Substitutions in an antibody Fv against a CpXC domain-containing protein

The target was a CpXC domain-containing protein, possibly a single domain of it, from an Armatimonadota bacterium. Nothing was measured in a laboratory: structures and outcomes alike were computed.

Target sequence: MSIEREYTLTCSCGRMFHADLYDSVNVTAEPELRASILARNLNVVECPRCHRQAYVDKPFLYHDMERELLLYIYPAACAPQEAGLRAEISRCVRRIPHQAALQRKKIDVVFGMDRLVALLSAQDAGTPRAERN

Starting design: VH: EVQLVESGGGLVQPGGSLRLSCAASGFTYDFYISHWVRQAPGKGLEWVASINFDSSSKSYADSVKGRFTISADTSKNTAYLQMNSLRAEDTAVYYCARDDTYEAGGFYVRSNPFDYWGQGTLVTVSS VL: DIQMTQSPSSLSASVGDRVTITCRASQSISSSLAWYQQKPGKAPKLLIYSASNLQSGVPSRFSGSRSGTDFTLTISSLQPEDFATYYCQQAYNPEATFGQGTKVEIK

The predicted pose of the binder on its target:
Amino acid sequence: MSIEREYTLTCSCGRMFHADLYDSVNVTAEPELRASILARNLNVVECPRCHRQAYVDKPFLYHDMERELLLYIYPAACAPQEAGLRAEISRCVRRIPHQAALQRKKIDVVFGMDRLVALLSAQDAGTPRAERN
Amino acid sequence: EVQLVESGGGLVQPGGSLRLSCAASGFTYDFYISHWVRQAPGKGLEWVASINFDSSSKSYADSVKGRFTISADTSKNTAYLQMNSLRAEDTAVYYCARDDTYEAGGFYVRSNPFDYWGQGTLVTVSS
Amino acid sequence: DIQMTQSPSSLSASVGDRVTITCRASQSISSSLAWYQQKPGKAPKLLIYSASNLQSGVPSRFSGSRSGTDFTLTISSLQPEDFATYYCQQAYNPEATFGQGTKVEIK
Repeated sequence: MSIEREYTLTCSCGRMFHADLYDSVNVTAEPELRASILARNLNVVECPRCHRQAYVDKPFLYHDMERELLLYIYPAACAPQEAGLRAEISRCVRRIPHQAALQRKKIDVVFGMDRLVALLSAQDAGTPRAERN
Repeated sequence: EVQLVESGGGLVQPGGSLRLSCAASGFTYDFYISHWVRQAPGKGLEWVASINFDSSSKSYADSVKGRFTISADTSKNTAYLQMNSLRAEDTAVYYCARDDTYEAGGFYVRSNPFDYWGQGTLVTVSS
Repeated sequence: DIQMTQSPSSLSASVGDRVTITCRASQSISSSLAWYQQKPGKAPKLLIYSASNLQSGVPSRFSGSRSGTDFTLTISSLQPEDFATYYCQQAYNPEATFGQGTKVEIK
């Protein structure tokens, strides 16, 4: 299931506001969210004062049940911490019930929206490939 | 390690003034919201004022508006509370606090409210 | 302004008891509520953020929950170090309103 949460944001212009952002996206249950990612509209906000618009580069989970794919999306700047992040993911997955179903999924890490969009675009071109860091 | 250290408290007569300082160290990011929270003896916590990192947004509790001014000097990593026209009911321990925030795409996301607190500084307003 | 109504103002309990403290917001604050523990002479310590998320280093006997504008802090088995005053705080707006506090005393 896709999960939204209300976040408190502060623009560089100083304006504070609230926005709903996705913490997890299930593109099998909500296919329109996959299209939003490809259109670069997911987790994009606009400051109500200065009209600055940007993708909020925060962690979220991308789940595609049909492709058996579970992607941990991290900020692009976190790429140097990849080994530590993968170790933490492995520990968390071992604590989840029904681990056999998770073992059939490809679990991977993606740094930044650009790399996620590239991965999804490759799927649509009929040349499936798992983007690695 | 992250530290917040308050200073500038003391004894002052009604109508007097004090300036509190909150020096921060060990933080690795330049974007934050600083807060002042006070606690009268034997009473609960009362939010007083907040300021964002570039001083572009300030807010005050109604009980202190017009008398207190919050400010920040990012070059010294220090926030200030200028307290004027002090009253007996302003007697309290004054804590500084800072949100746990992170920068994401030109926006600053508040993750943990008041994750960092100083030790407090006592202000006593008495004749 | 968002008002936080906390109850009870105090309670007495024995080690091992289950303790429940409640907080009600005067308007919707989503899940933007925090719980703090404060011991005499010390600064408050964050226990719970976003209504139910346990802060790093906080024992698992502490938990938080939400039902609409009603929020609950639960200590499943009270320990000697848990005798303190507890505050809720709305984190929705920068005007950070606190509840009046709940003092938990040893019976």

Numbering is sequential along each chain. Binder residues carry HC (heavy chain) or LC (light chain); unprefixed residues are the target's.

In the starting design, CDR-H3 lay along a target strand, with HC Y108 and HC R110 making backbone hydrogen bonds to T10 and T8. Between them, HC V109 rested on Y7 and L9. HC F107 sat against C11, F17, V45, R52 and A54, while HC Y102 and HC A104 covered the V56–K58 loop. From CDR-L3, LC Y92 met H18 and LC P94 met M16.

Candidate 1. With HC Y108F, HC V109Y and LC Y92F, the design was predicted to bind far worse than the start, which remained the incumbent. No reliable pose emerged, so the former contacts with T10, Y7, L9 and H18 could not be followed. Both phenylalanines merely removed a hydroxyl, whereas tyrosine added considerable bulk at HC 109. Crowding there was plausible but unproven.

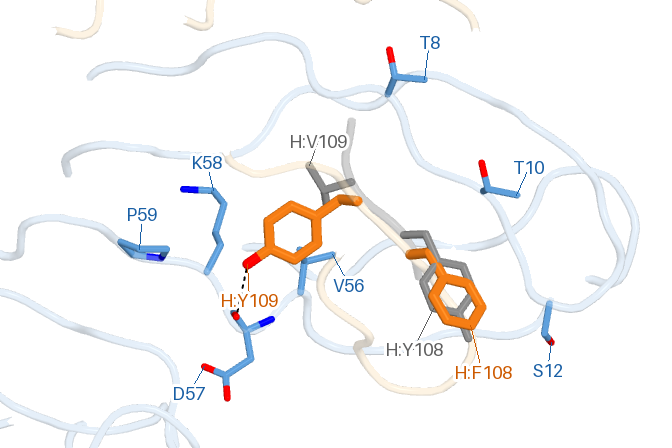
HC V109Y and HC Y108F with target T8, T10, S12 and V56–P59, showing old side chains in gray, new ones in orange and target residues in blue. Dashes in these pictures mark polar contacts in a single prediction; some don't hold up in repeat predictions, and the text doesn't count them.

Candidate 2. With HC Y29E and HC G106E, the binder appeared in the model to bind more tightly, and this became the incumbent. HC 29, in CDR-H1, had no stable target contact in either form. Glycine at HC 106 had only grazed C11, S12 and R52; glutamate lay against R52 and A54 and formed a salt bridge with R52. HC A104 also gained a backbone hydrogen bond to D57. Charge pairing was the likelier explanation, though neither substitution was tried alone.

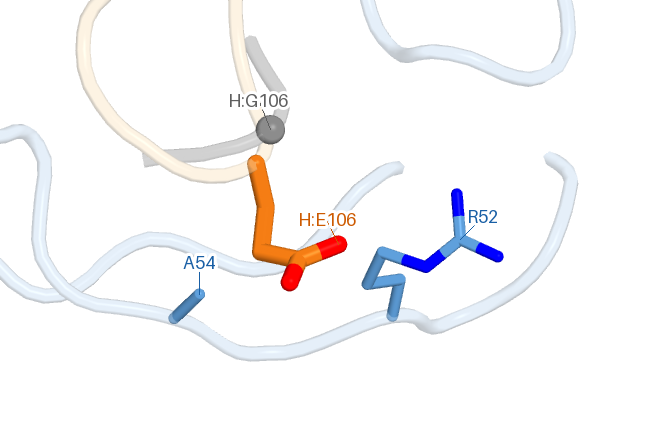
HC G106E with target R52 and A54.

Candidate 3. HC Y108F, LC S30D and LC S50R together were predicted to impair binding and were dropped. HC F108 kept tyrosine's backbone bond and packing at T10. In CDR-L1, LC D30 replaced a hydrogen bond to E6 with a negative charge beside that glutamate. In CDR-L2, LC R50 pressed a positive charge against R5, which serine had only brushed. These like-charge pairs probably caused the loss.

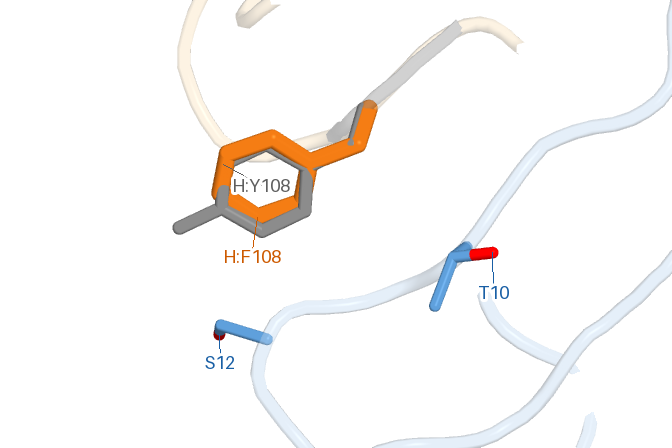
HC Y108F with target T10 and S12.

Candidate 4. Next came HC Y108E with LC S32L. Predicted affinity was raised, making this the incumbent. HC E108 gave up packing on T10 but kept the backbone bond, suggesting the ring was dispensable. Leucine at LC 32 lay against E6 and H18, where serine had made no lasting contact. The pose also shifted: HC Y102 reached V56 and P59, HC E103 took over the D57 backbone bond from HC A104, and HC E106 left A54. Either the added packing or the repositioning could have helped.

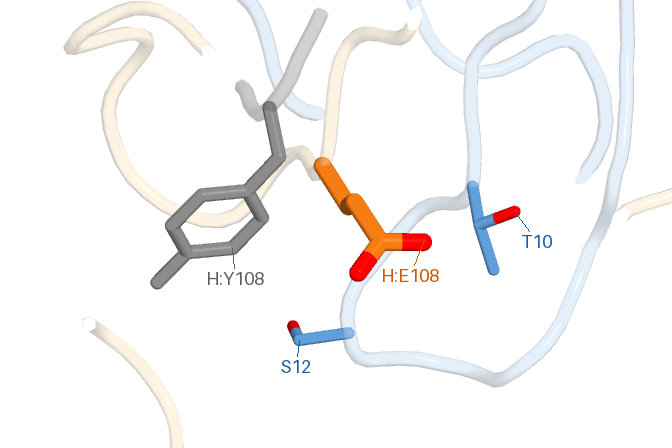
HC Y108E with target T10 and S12.

Candidate 5. Taking on HC E103Y and LC S50N led to a predicted loss of binding, and the incumbent stood. HC 103 lost its backbone bond to D57. Since tyrosine has the same backbone groups, the loop had presumably moved. LC N50 stayed against R5 but traded serine's hydrogen bond there for one to the E6 backbone. LC P94 gained contact with M16, while HC Y102 left V56 and LC A91 lost a hydrogen bond to T8.

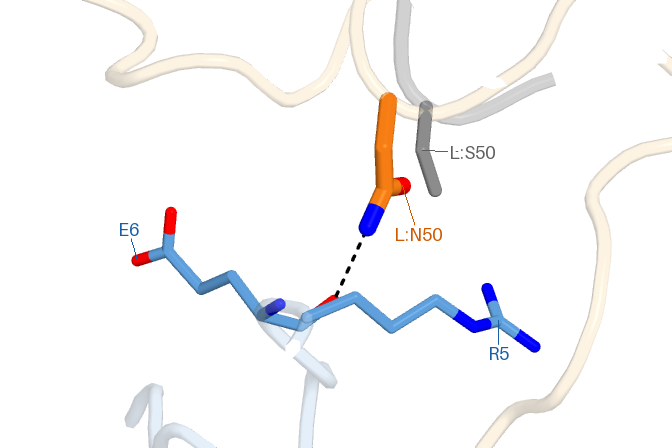
LC S50N with target R5 and E6.

Candidate 6. HC E103Y with HC E106G gave a computed loss in affinity and was discarded. The D57 bond disappeared again. Glycine kept a backbone bond to S12 but surrendered glutamate's additional hydrogen bond there, its packing and the R52 salt bridge. The contacts of HC Y102 with V56, HC F107 with Q53 and LC A91 with T8 also went. Loosening both sides of the CDR-H3 tip may have been too much for this incumbent.

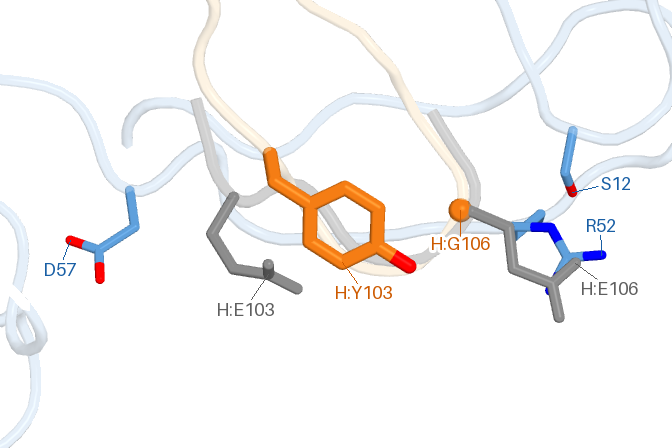
HC E106G and HC E103Y with target S12, R52 and D57.

Candidate 7. Relative to the incumbent, the design with HC E103Y, HC E106G and LC S31K was predicted to bind worse and was not kept. Serine at LC 31 had scarcely reached E6; lysine lay along it, hydrogen-bonded to it through the backbone and formed a salt bridge with D20. That suited this acidic patch but apparently could not offset the renewed losses at D57, R52 and V56.

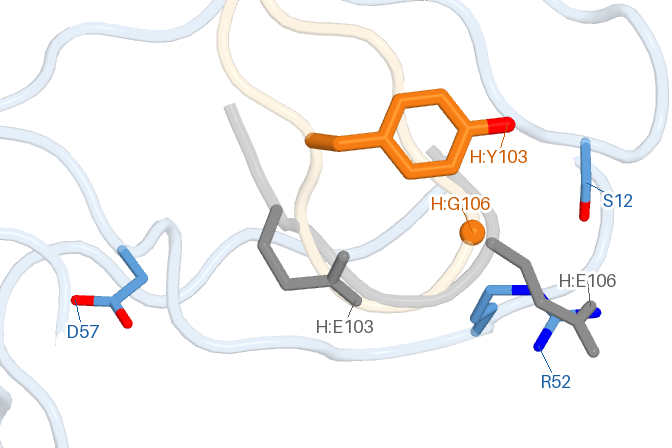
HC E106G and HC E103Y with target S12, R52 and D57.

Candidate 8. With HC P113V, LC S31K and LC S50N, the binder was expected to bind more tightly, and all three were carried forward. LC K31 again lay on E6 and paired with D20, this time with both CDR-H3 glutamates at 103 and 106 intact. LC N50 moved from serine's partner, R5, to E6, hydrogen-bonding to its backbone. HC V113 only brushed R5, where proline had no stable contact. HC N112 and LC Y92 gained hydrogen bonds to T8. The richer polar network probably helped, though no single substitution could be credited.

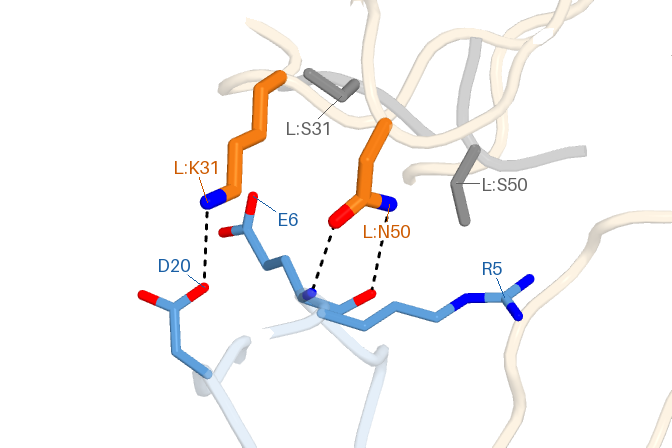
LC S50N and LC S31K with target R5, E6 and D20.

Candidate 9. HC E103Y and LC L32S appeared to have little effect on predicted binding, so the incumbent stayed. The D57 bond was lost, and serine exchanged leucine's packing on E6 and H18 for a hydrogen bond to E6. LC N50 leaned back toward R5, and LC A91 lost its T8 bond. New interactions may have compensated: HC D100 formed a salt bridge with R5, and LC N53 bonded to the E4 backbone.

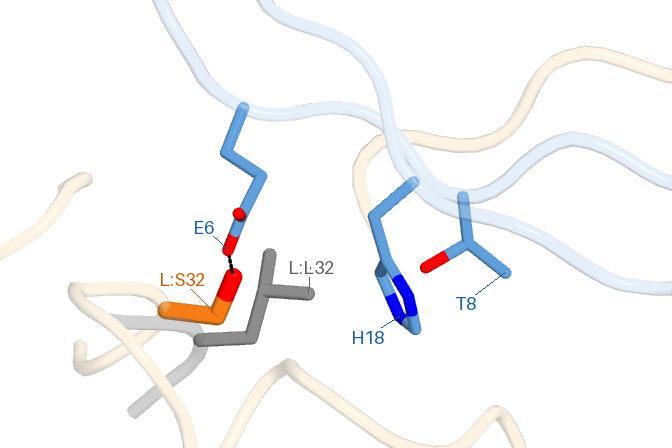
LC L32S with target E6, T8 and H18.

Candidate 10. HC E103Y and HC E106G were tried on the updated incumbent. Predicted affinity was neither clearly raised nor lowered, and neither was kept. The D57 bond, the R52 salt bridge and the HC F107 contact with Q53 were lost, as in candidate 6, but the V56 and T8 contacts survived. The substitutions from candidate 8 had perhaps made the interface less dependent on these glutamates.

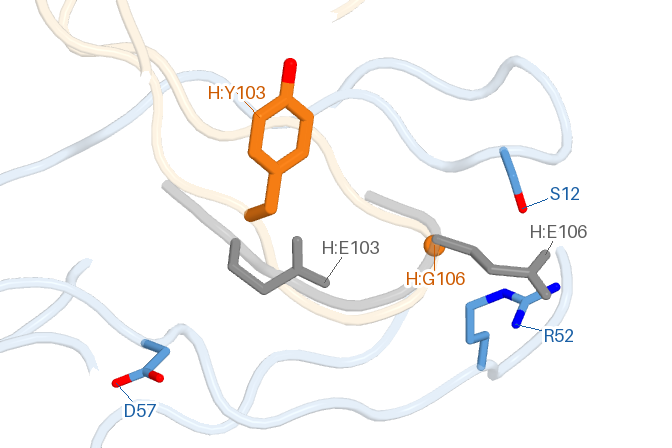
HC E106G and HC E103Y with target S12, R52 and D57.

Candidate 11. Introducing HC V109W and HC V113H resulted in a large predicted loss of binding, and both were dropped. Histidine, like valine, merely skimmed R5. At HC 109, valine had fitted against Y7, L9 and V56. Tryptophan left L9, extended to K58 and P59, and hydrogen-bonded to the D57 backbone. Despite some new packing elsewhere, HC Y102, HC E103 and HC A104 lost their holds on K58, D57 and V56, respectively. The large ring seemed to displace its neighbours, consistent with candidate 1, though neither aromatic was tested alone.

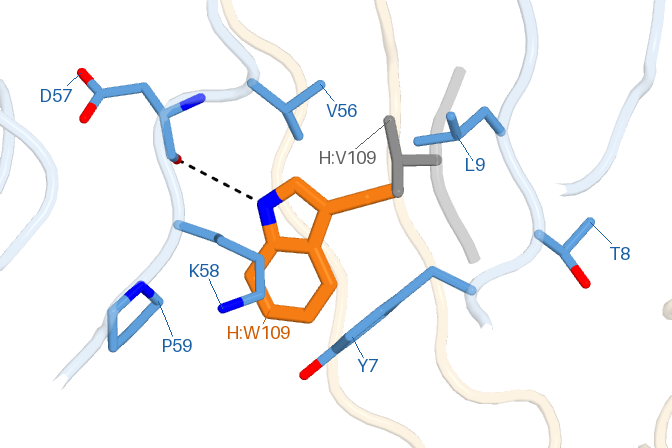
HC V109W with target Y7–L9 and V56–P59.

Candidate 12. HC E106G with LC N53I gave essentially no change in computed affinity, leaving the incumbent in place. LC 53 hardly reached E4 in either form. Glycine retained only the S12 backbone bond, and the HC E103 bond to D57 and HC F107 contact with Q53 also lapsed, while LC N50 regained R5. The R52 salt bridge again looked dispensable in this background.

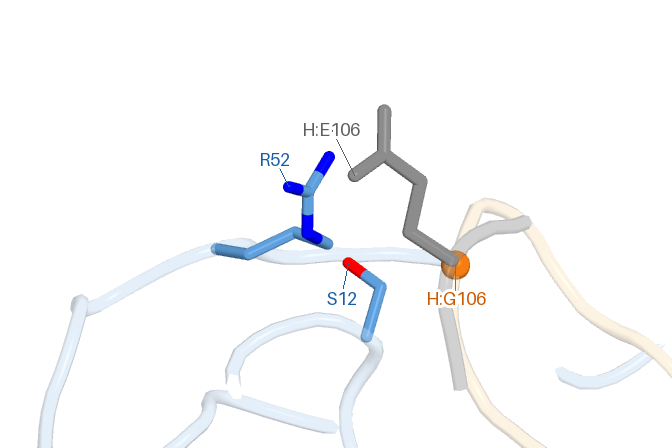
HC E106G with target S12 and R52.

Candidate 13. HC F107I with LC N93S was expected to bind about as well as the incumbent and was not adopted. Phenylalanine had spanned C11, F17, V45, C47 and R52–A54; isoleucine covered only L9, C11 and F17. LC 93 stayed at the fringe of M16. A smaller hydrophobic group may have sufficed, but the contacts did not explain why so much lost packing cost so little.

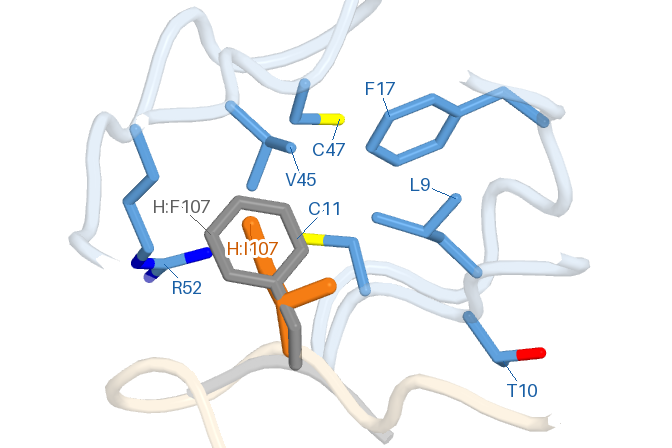
HC F107I with target L9–C11, F17, V45, C47 and R52.

Candidate 14. With HC Y102R and HC E108A, the binder appeared in the model to bind less tightly, and both were dropped. HC A108 preserved the T10 backbone bond. Arginine at HC 102 kept K58 and P59 and reached P75, but abandoned tyrosine's contacts with Y7 and V56. HC E103 lost its D57 bond, and packing thinned at S12 and R52. Replacing a ring with a positive charge near K58 was the likelier cause, although alanine could have contributed.

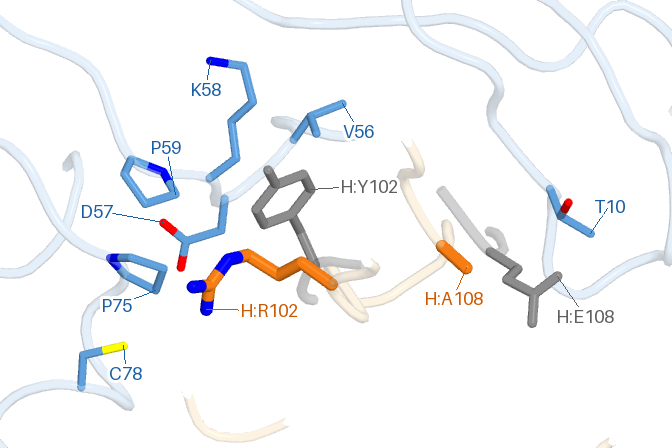
HC Y102R and HC E108A with target T10, V56–P59, P75 and C78.

The best design was candidate 8, carrying HC Y29E, G106E, Y108E and P113V, and LC S31K, S32L and S50N. It was predicted to bind far better than the start, with a confidently modelled interface.

Final design: VH: EVQLVESGGGLVQPGGSLRLSCAASGFTEDFYISHWVRQAPGKGLEWVASINFDSSSKSYADSVKGRFTISADTSKNTAYLQMNSLRAEDTAVYYCARDDTYEAGEFEVRSNVFDYWGQGTLVTVSS VL: DIQMTQSPSSLSASVGDRVTITCRASQSISKLLAWYQQKPGKAPKLLIYNASNLQSGVPSRFSGSRSGTDFTLTISSLQPEDFATYYCQQAYNPEATFGQGTKVEIK

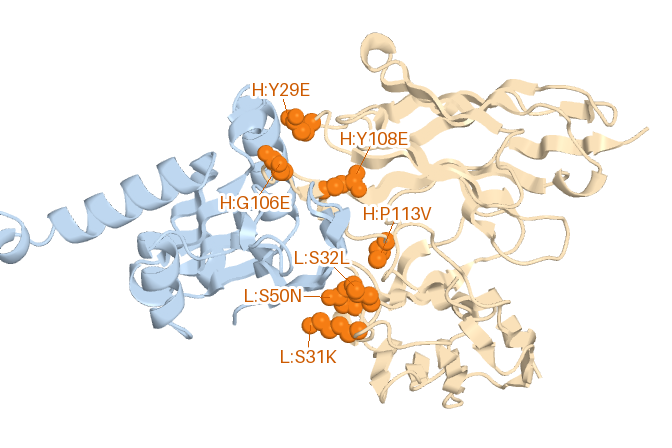
The whole final complex, with the target pale blue, the binder pale orange and side chains that differ from the start as orange spheres.

The predictions favored a CDR-H3 paired backbone to backbone with T8, T10 and S12. Along it, they favored compact valine at HC 109 against Y7, L9 and V56, tyrosine at HC 102 over Y7 and the V56–P59 loop, and a hydrophobic group at HC 107 against C11 and F17. HC 108 needed no ring. Glutamates at HC 103 and HC 106 supported contacts with D57 and R52 but became replaceable once the rest of the interface had developed.

On the light chain, the favored combination placed lysine at LC 31 near D20, neutral hydrogen-bonding residues at LC 30 and LC 50 beside E6, leucine or possibly serine at LC 32, and tyrosine at LC 92 on H18. Although these lessons came from combined substitutions, the predictions argued against large aromatics at HC 109, arginine at HC 102, and like charges beside E6 or R5.